Mutating a minibinder against a methionine synthase activation region

The target is the activation region of a vitamin B12 dependent methionine synthase from Eubacteriales.

Target sequence: MLLPQIPVTISKDKVFLYLGINDQGKVNSEMLEQIQQVIQAGRVLLSPTGILNQVPLRFHEKSIFISHDIKLRMKNSFLKNCTTASVVAVTVGETIDKEVAKLFEKGEATSGIILDAVGTVAVEEAADQVVRMLSQQMRLKGLFATPRLGPGYQGMPIECLPEVLYLAGGGKIKITTNEYYQMIPAKSLCFILGWSSQPSKYHKKCDFCHKTDCQYRS

Starting binder: MDIKEFLKEMFQDLFKMAIEYEEIKKELGGKDKELLKKLLKELVEQFQEFRSLESFFQYEYFFSFF

The two are predicted to dock like this:
């Protein structure tokens, strides 16, 4: 299913946090104005697009197969209680990547770094919007999402990236990978959502992290 | 240091380096173009290294951030 225009709002606070600015009162007004100007300029460079496919989960022995090529072990997977999965790819497009490179070429390195942060915040918001949309649709069927499961995370090797991206249909929205497992455009994500008849236990654990004594904080 | 904090620090260090580069560029006022090219090359190389590491650990980094 193609998502040609994902609604994305760029949070200024998230851009500041990503840059290491936790207290805006400690930053001079010239820098704050520059960051805000780059955020505004960055908005017109974004092309938030997504694609997803629903995939069956096949269970064989102690393994879960998302496809013939992606195998996960049952004990190490969020997917063990899931009936189906969504494979998702999102991007904000290549234009922002090209503009970051141009800013460095001009010696406007500070604006280049700020703009790169805008791209990161934008692609995360795009992924969150897709998850919210799918979760709303699946709740009508009595289904709950797992945490996002991506290549390089919790039992899925980074080497799975090309296959996960292929299953999502990422090539249709011009997302590719290179030999170093980098996605192109750079501000792209791909991941799997499992669908279960029960709420995810991992979401409940993360909800308790606001108590500030998460044993896995490091 | 875990990988999430390492990537955050690396990106934040890039931001500081970019600010310092532009201050030097302003102070030189178009003089010593070879020094400026060298400093910019070093900054771009570190940015590319960050981008490569960010891509490799992207999903773990993003989950912890939000």
């Amino acid at each position: 299913m193609l998502l040609p225009q994902i609604p994305v709002t760029i949070s200024k606070d998230k851009v500041f946090l990503y840059l290491g600015i936790n207290d805006q009162g400690k930053v001079n007004s010239e820098m704050l104005e520059q960051i805000q100007q780059v955020i505004q300029a960055g908005r017109v460079l974004l092309s938030p697009t997504g694609i997803l496919n629903q995939v069956p989960l096949r269970f064989h022995e102690k393994s879960i197969f998302i496809s013939h090529d992606i195998k996960l072990r049952m004990k190490n997977s969020f997917l063990k209680n899931c009936t189906t999965a969504s494979v998702v790819a999102v991007t904000v497009g290549e234009t922002i990547d090209k503009e970051v490179a141009k800013l460095f070429e001009k010696g406007e390195a500070t604006s280049g770094i700020i703009l790169d942060a805008v791209g990161t915040v934008a692609v995360e918001e795009a992924a969150d919007q897709v998850v919210r949309m799918l979760s709303q649709q699946m709740r009508l069927k009595g289904l709950f999402a797992t945490p996002r499961l991506g290549p390089g995370y919790q039992g899925m090797p980074i080497e799975c990236l090309p296959e996960v991206l292929y299953l999502a249909g990422g090539g249709k929205i011009k997302i590719t990978t290179n030999e170093y497992y980098q996605m192109i455009p750079a501000k792209s994500l791909c991941f799997i959502l499992g669908w279960s008849s029960q709420p995810s236990k991992y979401h409940k654990k993360c909800d308790f992290c606001h108590k500030t004594d998460c044993q896995y904080r490091s | 240091m875990d990988i999430k904090e390492f990537l955050k620090e690396m990106f934040q260090d890039l931001f500081k380096m970019a600010i310092e580069y532009e201050e030097i560029k302003k102070e030189l006022g178009g003089k010593d173009k070879e020094l400026l090219k060298k400093l910019l090359k070093e900054l771009v190389e570190q940015f590319q290294e960050f981008r490569s590491l960010e891509s490799f650990f992207q999903y773990e980094y993003f989950f912890s951030f939000f």

All structures and binding outcomes here are computational estimates, and none has been measured.

What do the binder mutations R51->K and F56->Y, both in helix 2, do? Predicted binding stays about the same, so the starting design remains the running best. Lysine keeps the salt bridge to target D116 and tyrosine still rests on target I158, as suits swaps that preserve a charge and a ring.

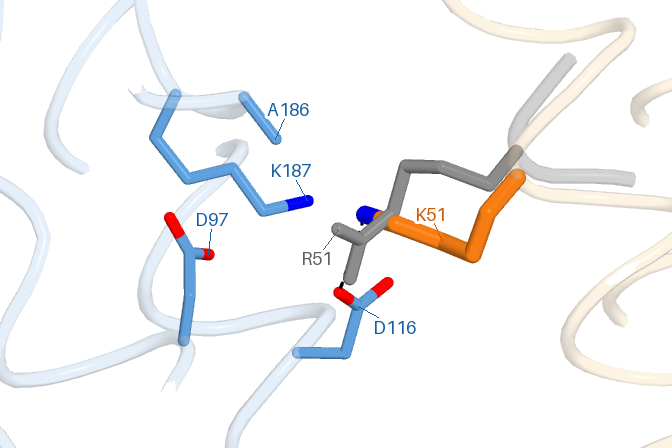
R51->K near target D116 and K187, with the old side chain gray, the new one orange and target residues blue. Here and below, any dashes link polar atoms that lie close in one sampled model; the text counts only contacts that most of the models share.

How about D2->L at the N-terminus with L40->V in helix 2? This mutant is predicted to bind far more weakly and is dropped. The shorter valine only grazes target F104, position 2 loses its faint contact with target S218, and the binder shifts. Poorer cover of the target's ring may contribute.

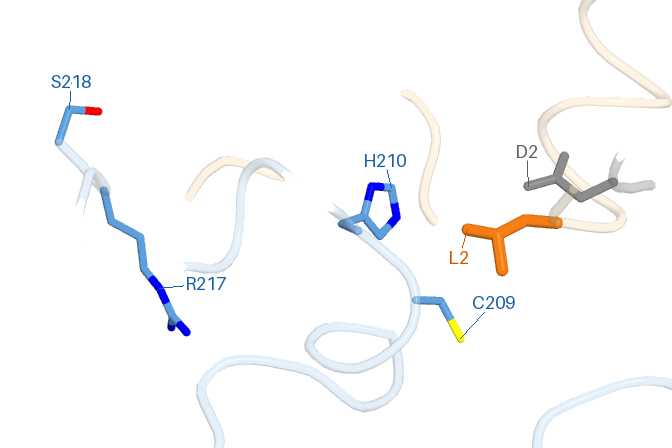
D2->L near target R217 and S218.

Do V44->M and E60->D in helix 2 make a difference? The modelled interface is about as good as before, and neither is kept. Methionine supplies the same greasy contact with target F104 as valine, while aspartate settles against target Y153.

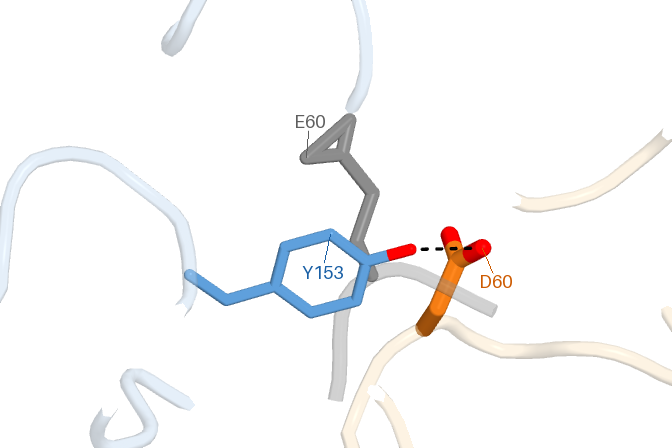
E60->D beside target Y153.

What comes of I19->M in helix 1 with F63->L in helix 2? The pair is predicted to destabilize the complex and is discarded. Methionine still meets target M31, but the backbone hydrogen bond to target T110 disappears. Leucine loses the ring's contacts with target R148 and Y153. Either loss could matter.

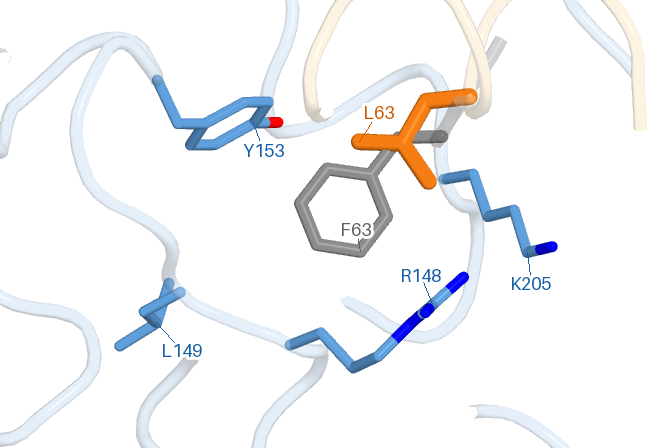
F63->L near target R148 and Y153.

And F15->I in helix 1 with F65->E in the tail? The modelled interface deteriorates sharply, so the starting design stays. Binder F15 spans a mostly hydrophobic patch of target L19, M31, T110, I113 and I114, of which the smaller, branched isoleucine reaches only L19. Glutamate also gives up the tail's contact with target Y18.

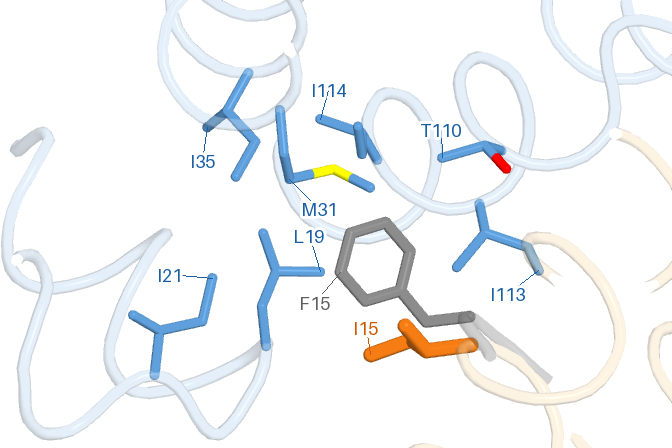
F15->I among target L19, M31, T110, I113 and I114.

What happens with D2->Y and, in helix 1, Y21->N? Predicted binding is much weaker, and the mutant is set aside. Binder Y21 had lain against target G107, where the lack of a side chain can let a ring approach the backbone. The mutant cannot be placed reliably, so its contacts are unknown.

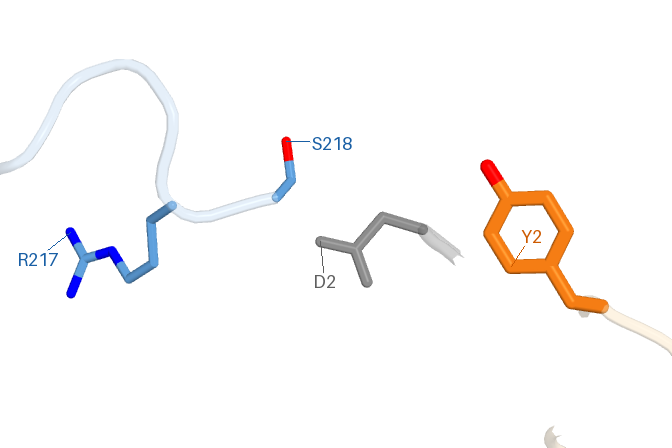
D2->Y near target R217 and S218, with the mutant overlaid on the earlier pose.

How does the binder take E54->I in helix 2 with F66->L in the tail? Predicted binding hardly changes, and neither is carried forward. The binder shifts, losing a hydrogen bond to target Y18, a salt bridge to target K187 and contact with target K14. Removing a negative charge near target D116 may offset those losses.

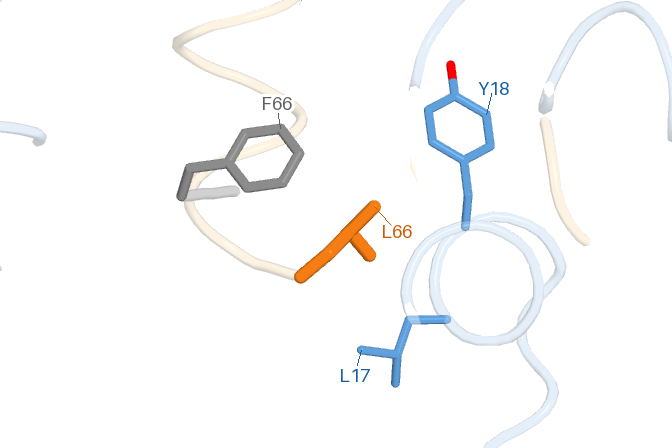
F66->L near target L17 and Y18, with the old binder overlaid on the new pose.

What about Q12->I in helix 1 with F63->Y? The prediction is roughly a tie, so the running best stands. Isoleucine keeps contact with target G20 but not L19, and tyrosine leaves target R148 and Y153 for K205. Those original contacts of binder F63 therefore seem replaceable.

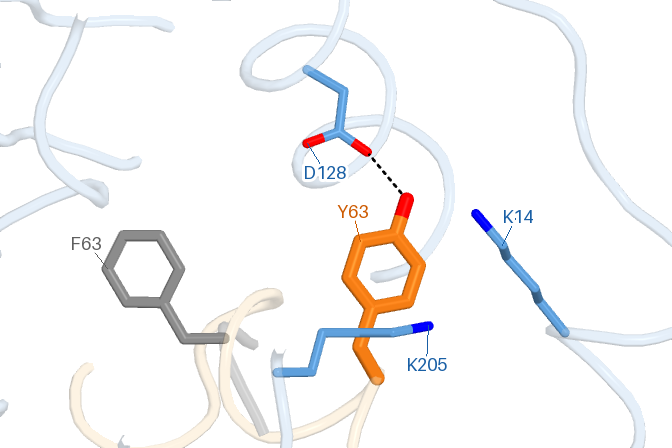
F63->Y near target K14, D128 and K205, with the old binder overlaid on the new pose.

Does pairing E60->Q with F65->L change things? The complex is predicted to be about as stable, and the pair is not adopted. In a shifted pose, glutamine meets target T120, V123 and L189 and hydrogen bonds to the backbone of target A186, while leucine leaves target Y18. Gains and losses may cancel.

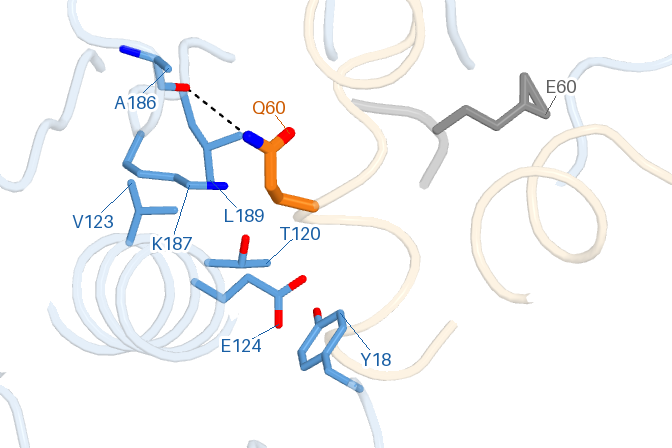
E60->Q near target T120, V123, A186 and L189, with the old binder overlaid on the new pose.

What follows from Y21->K with F50->L in helix 2? They are predicted to destabilize the complex severely and are dropped. One removes the ring lying on target G107, the other a ring that only brushed target Y18 and D116. No dependable pose emerges to show what the replacements do.

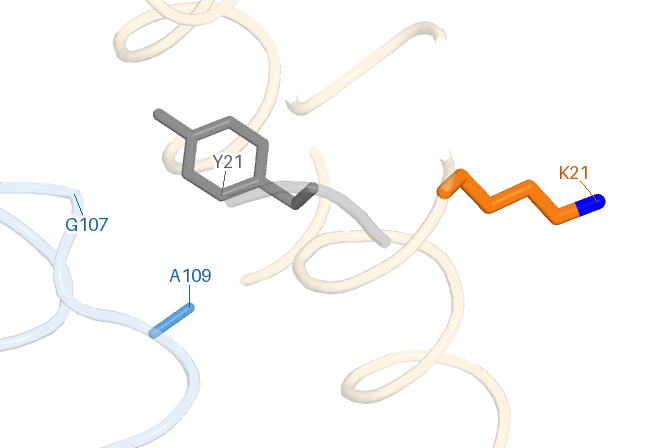
Y21->K near target G107 and A109, with the mutant overlaid on the earlier pose.

How do F15->M and F66->Y fare? The mutant is predicted to bind much more weakly and is rejected. Methionine keeps most of the hydrophobic patch but misses target M31, and tyrosine finds no lasting partner. As the binder shifts, its Y21 and E22 lose contacts with target G107, E108 and A109. A flexible chain may seat helix 1 less well than a rigid ring.

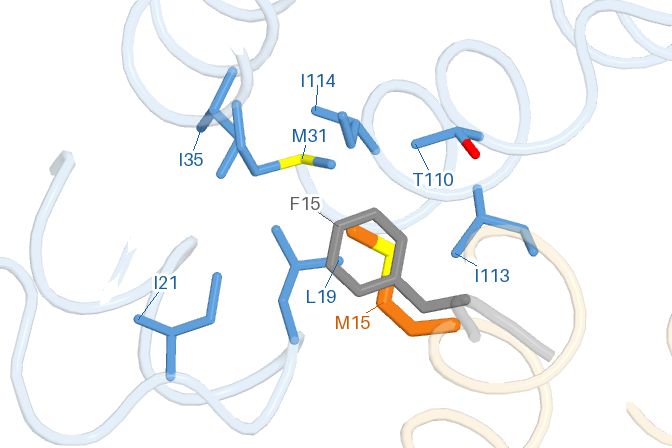
F15->M among target L19, M31, T110, I113 and I114.

What do S52->K and Y59->H, both in helix 2, bring? The modelled interface improves, and this mutant becomes the running best. Lysine, like serine, only skims target Q182. Histidine stays against target G150 and F191, trades target P151 for Y153, and hydrogen bonds to the backbone of target C190. A compact polar ring plausibly suits this strand's available backbone, though neither mutation is tested alone.

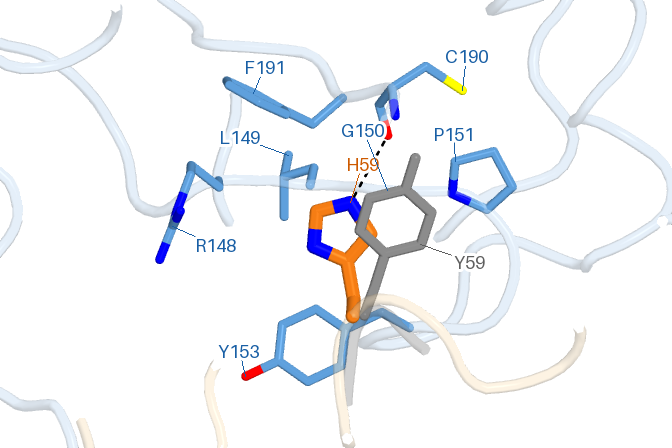
Y59->H among target G150, Y153, C190 and F191.

On this background, what of F15->T with S55->L in helix 2? The modelled interface deteriorates badly, and neither is kept. Small, polar threonine retains only target L19 from the hydrophobic patch. Leucine still touches target Q182 but lacks serine's hydroxyl, and hydrogen bonds to the backbone of target Y181 and M183 vanish.

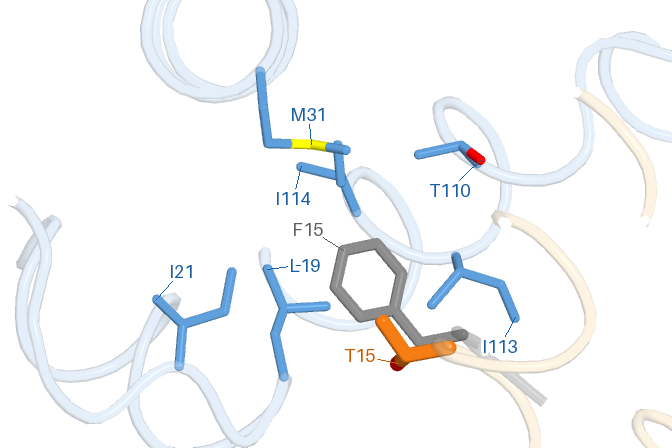
F15->T among target L19, I21, M31, I113 and I114.

Where do F11->I in helix 1 and F66->N lead? Predicted binding is far weaker, so the running best holds. Isoleucine keeps target Y18 and I113 but loses target L19, D116 and A117, probably for lack of reach. Asparagine loses target E124 and D128, which binder F66 touches in the running best.

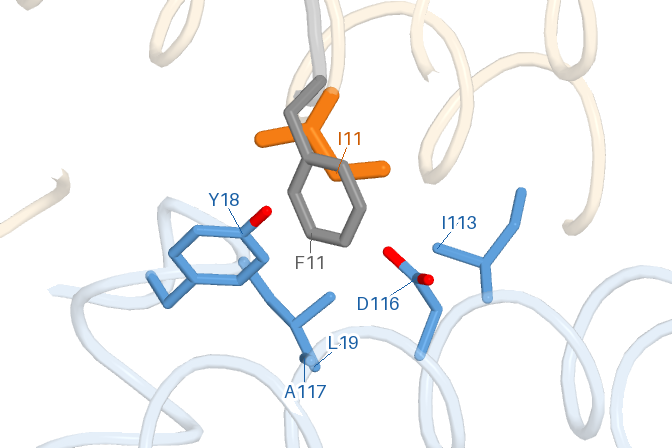
F11->I among target Y18, L19, I113, D116 and A117.

How about Q12->V with F56->K? This mutant is predicted to bind more tightly and becomes the running best. The contacts do not readily explain why: valine keeps only target G20, losing a hydrogen bond to the backbone of target L17, and lysine scarcely reaches target I158. A new hydrogen bond from binder Q58 to the backbone of target S188 may help.

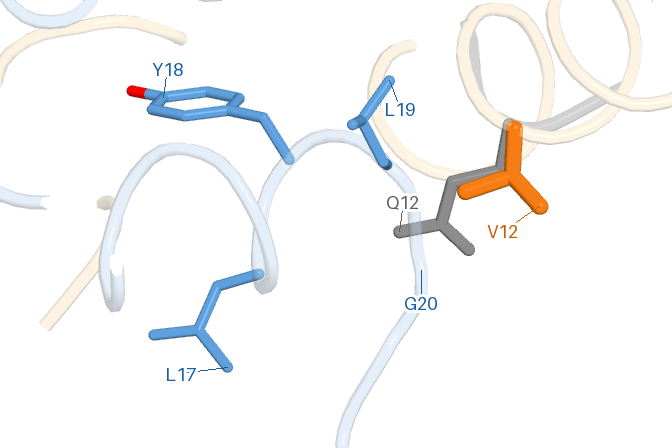
Q12->V near target L17, L19 and G20.

What is the effect of Y21->S with F65->V? The pair is predicted to destabilize the complex greatly and is discarded. Serine loses target G107, valine loses target Y18, and binder F11 and F15 shed contacts as the pose moves. Since an earlier mutant tolerated losing the ring at binder position 65, position 21 is the likelier cause.

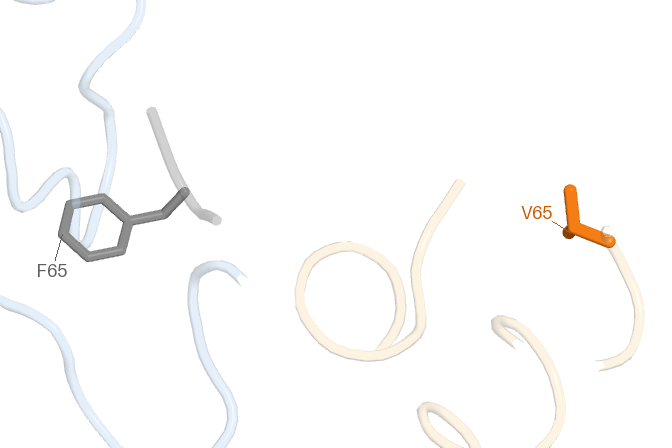
F65->V, with the old binder overlaid on the new pose and no target residue near enough to draw.

And Q58->N with E60->L, both in helix 2? The mutant is predicted to bind more weakly and is not kept. Leucine preserves contact with target Y153, but asparagine, one carbon shorter than glutamine, loses the hydrogen bond to the backbone of target S188. Binder S55 and H59 also lose their bonds to the target backbone, suggesting that these polar contacts support one another.

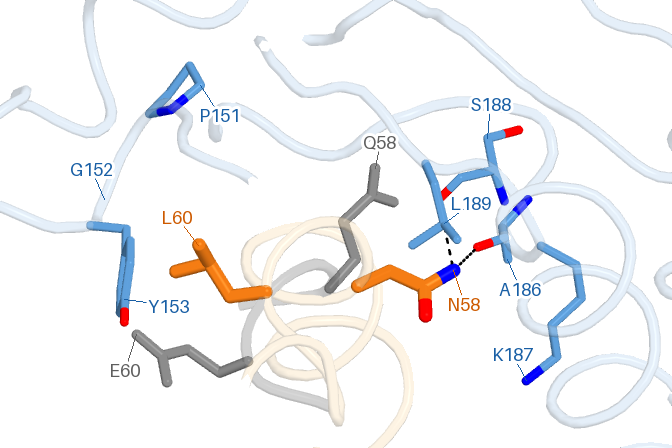
Q58->N and E60->L near target Y153, S188 and L189, with the old binder overlaid on the new pose.

The overall best design carries Q12->V, S52->K, F56->K and Y59->H. It is predicted to bind far more tightly than the start, and its interface is modelled with confidence.

Final binder: MDIKEFLKEMFVDLFKMAIEYEEIKKELGGKDKELLKKLLKELVEQFQEFRKLESKFQHEYFFSFF

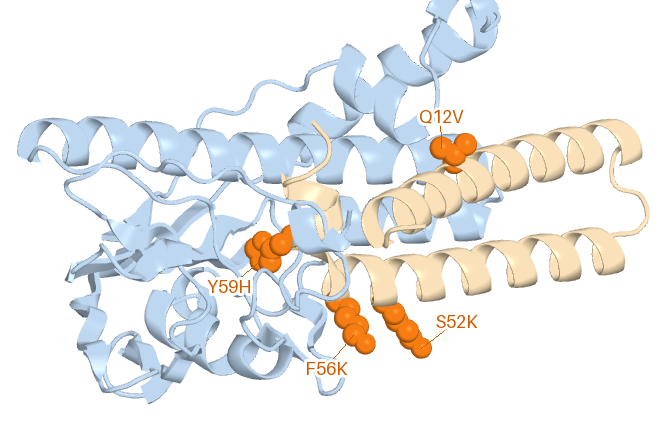
The final complex, with the target pale blue, the binder pale orange and side chains that differ from the start as orange spheres.

For this target, the predictions favor aromatic side chains along binder helix 1: F11 and F15 on the hydrophobic surface around target I113, and Y21 against target G107. Every mutant replacing one of these is predicted to bind far more weakly, although each also carries another mutation. Nearby, binder E22 hydrogen bonds to target A109 and T110, and hydrophobic binder L43, V44 and F47 cover target F104.

Further along helix 2, the favored design has a positive charge at binder position 51 facing target D116, and polar S55, Q58 and H59 reaching the backbone of target M183, S188 and C190. Binder positions 12, 54 and 56 appear more forgiving. The predictions argue against trading the helix 1 rings for smaller or more flexible side chains and, more tentatively, against shortening binder L40 or Q58 or removing the hydroxyl of binder S55.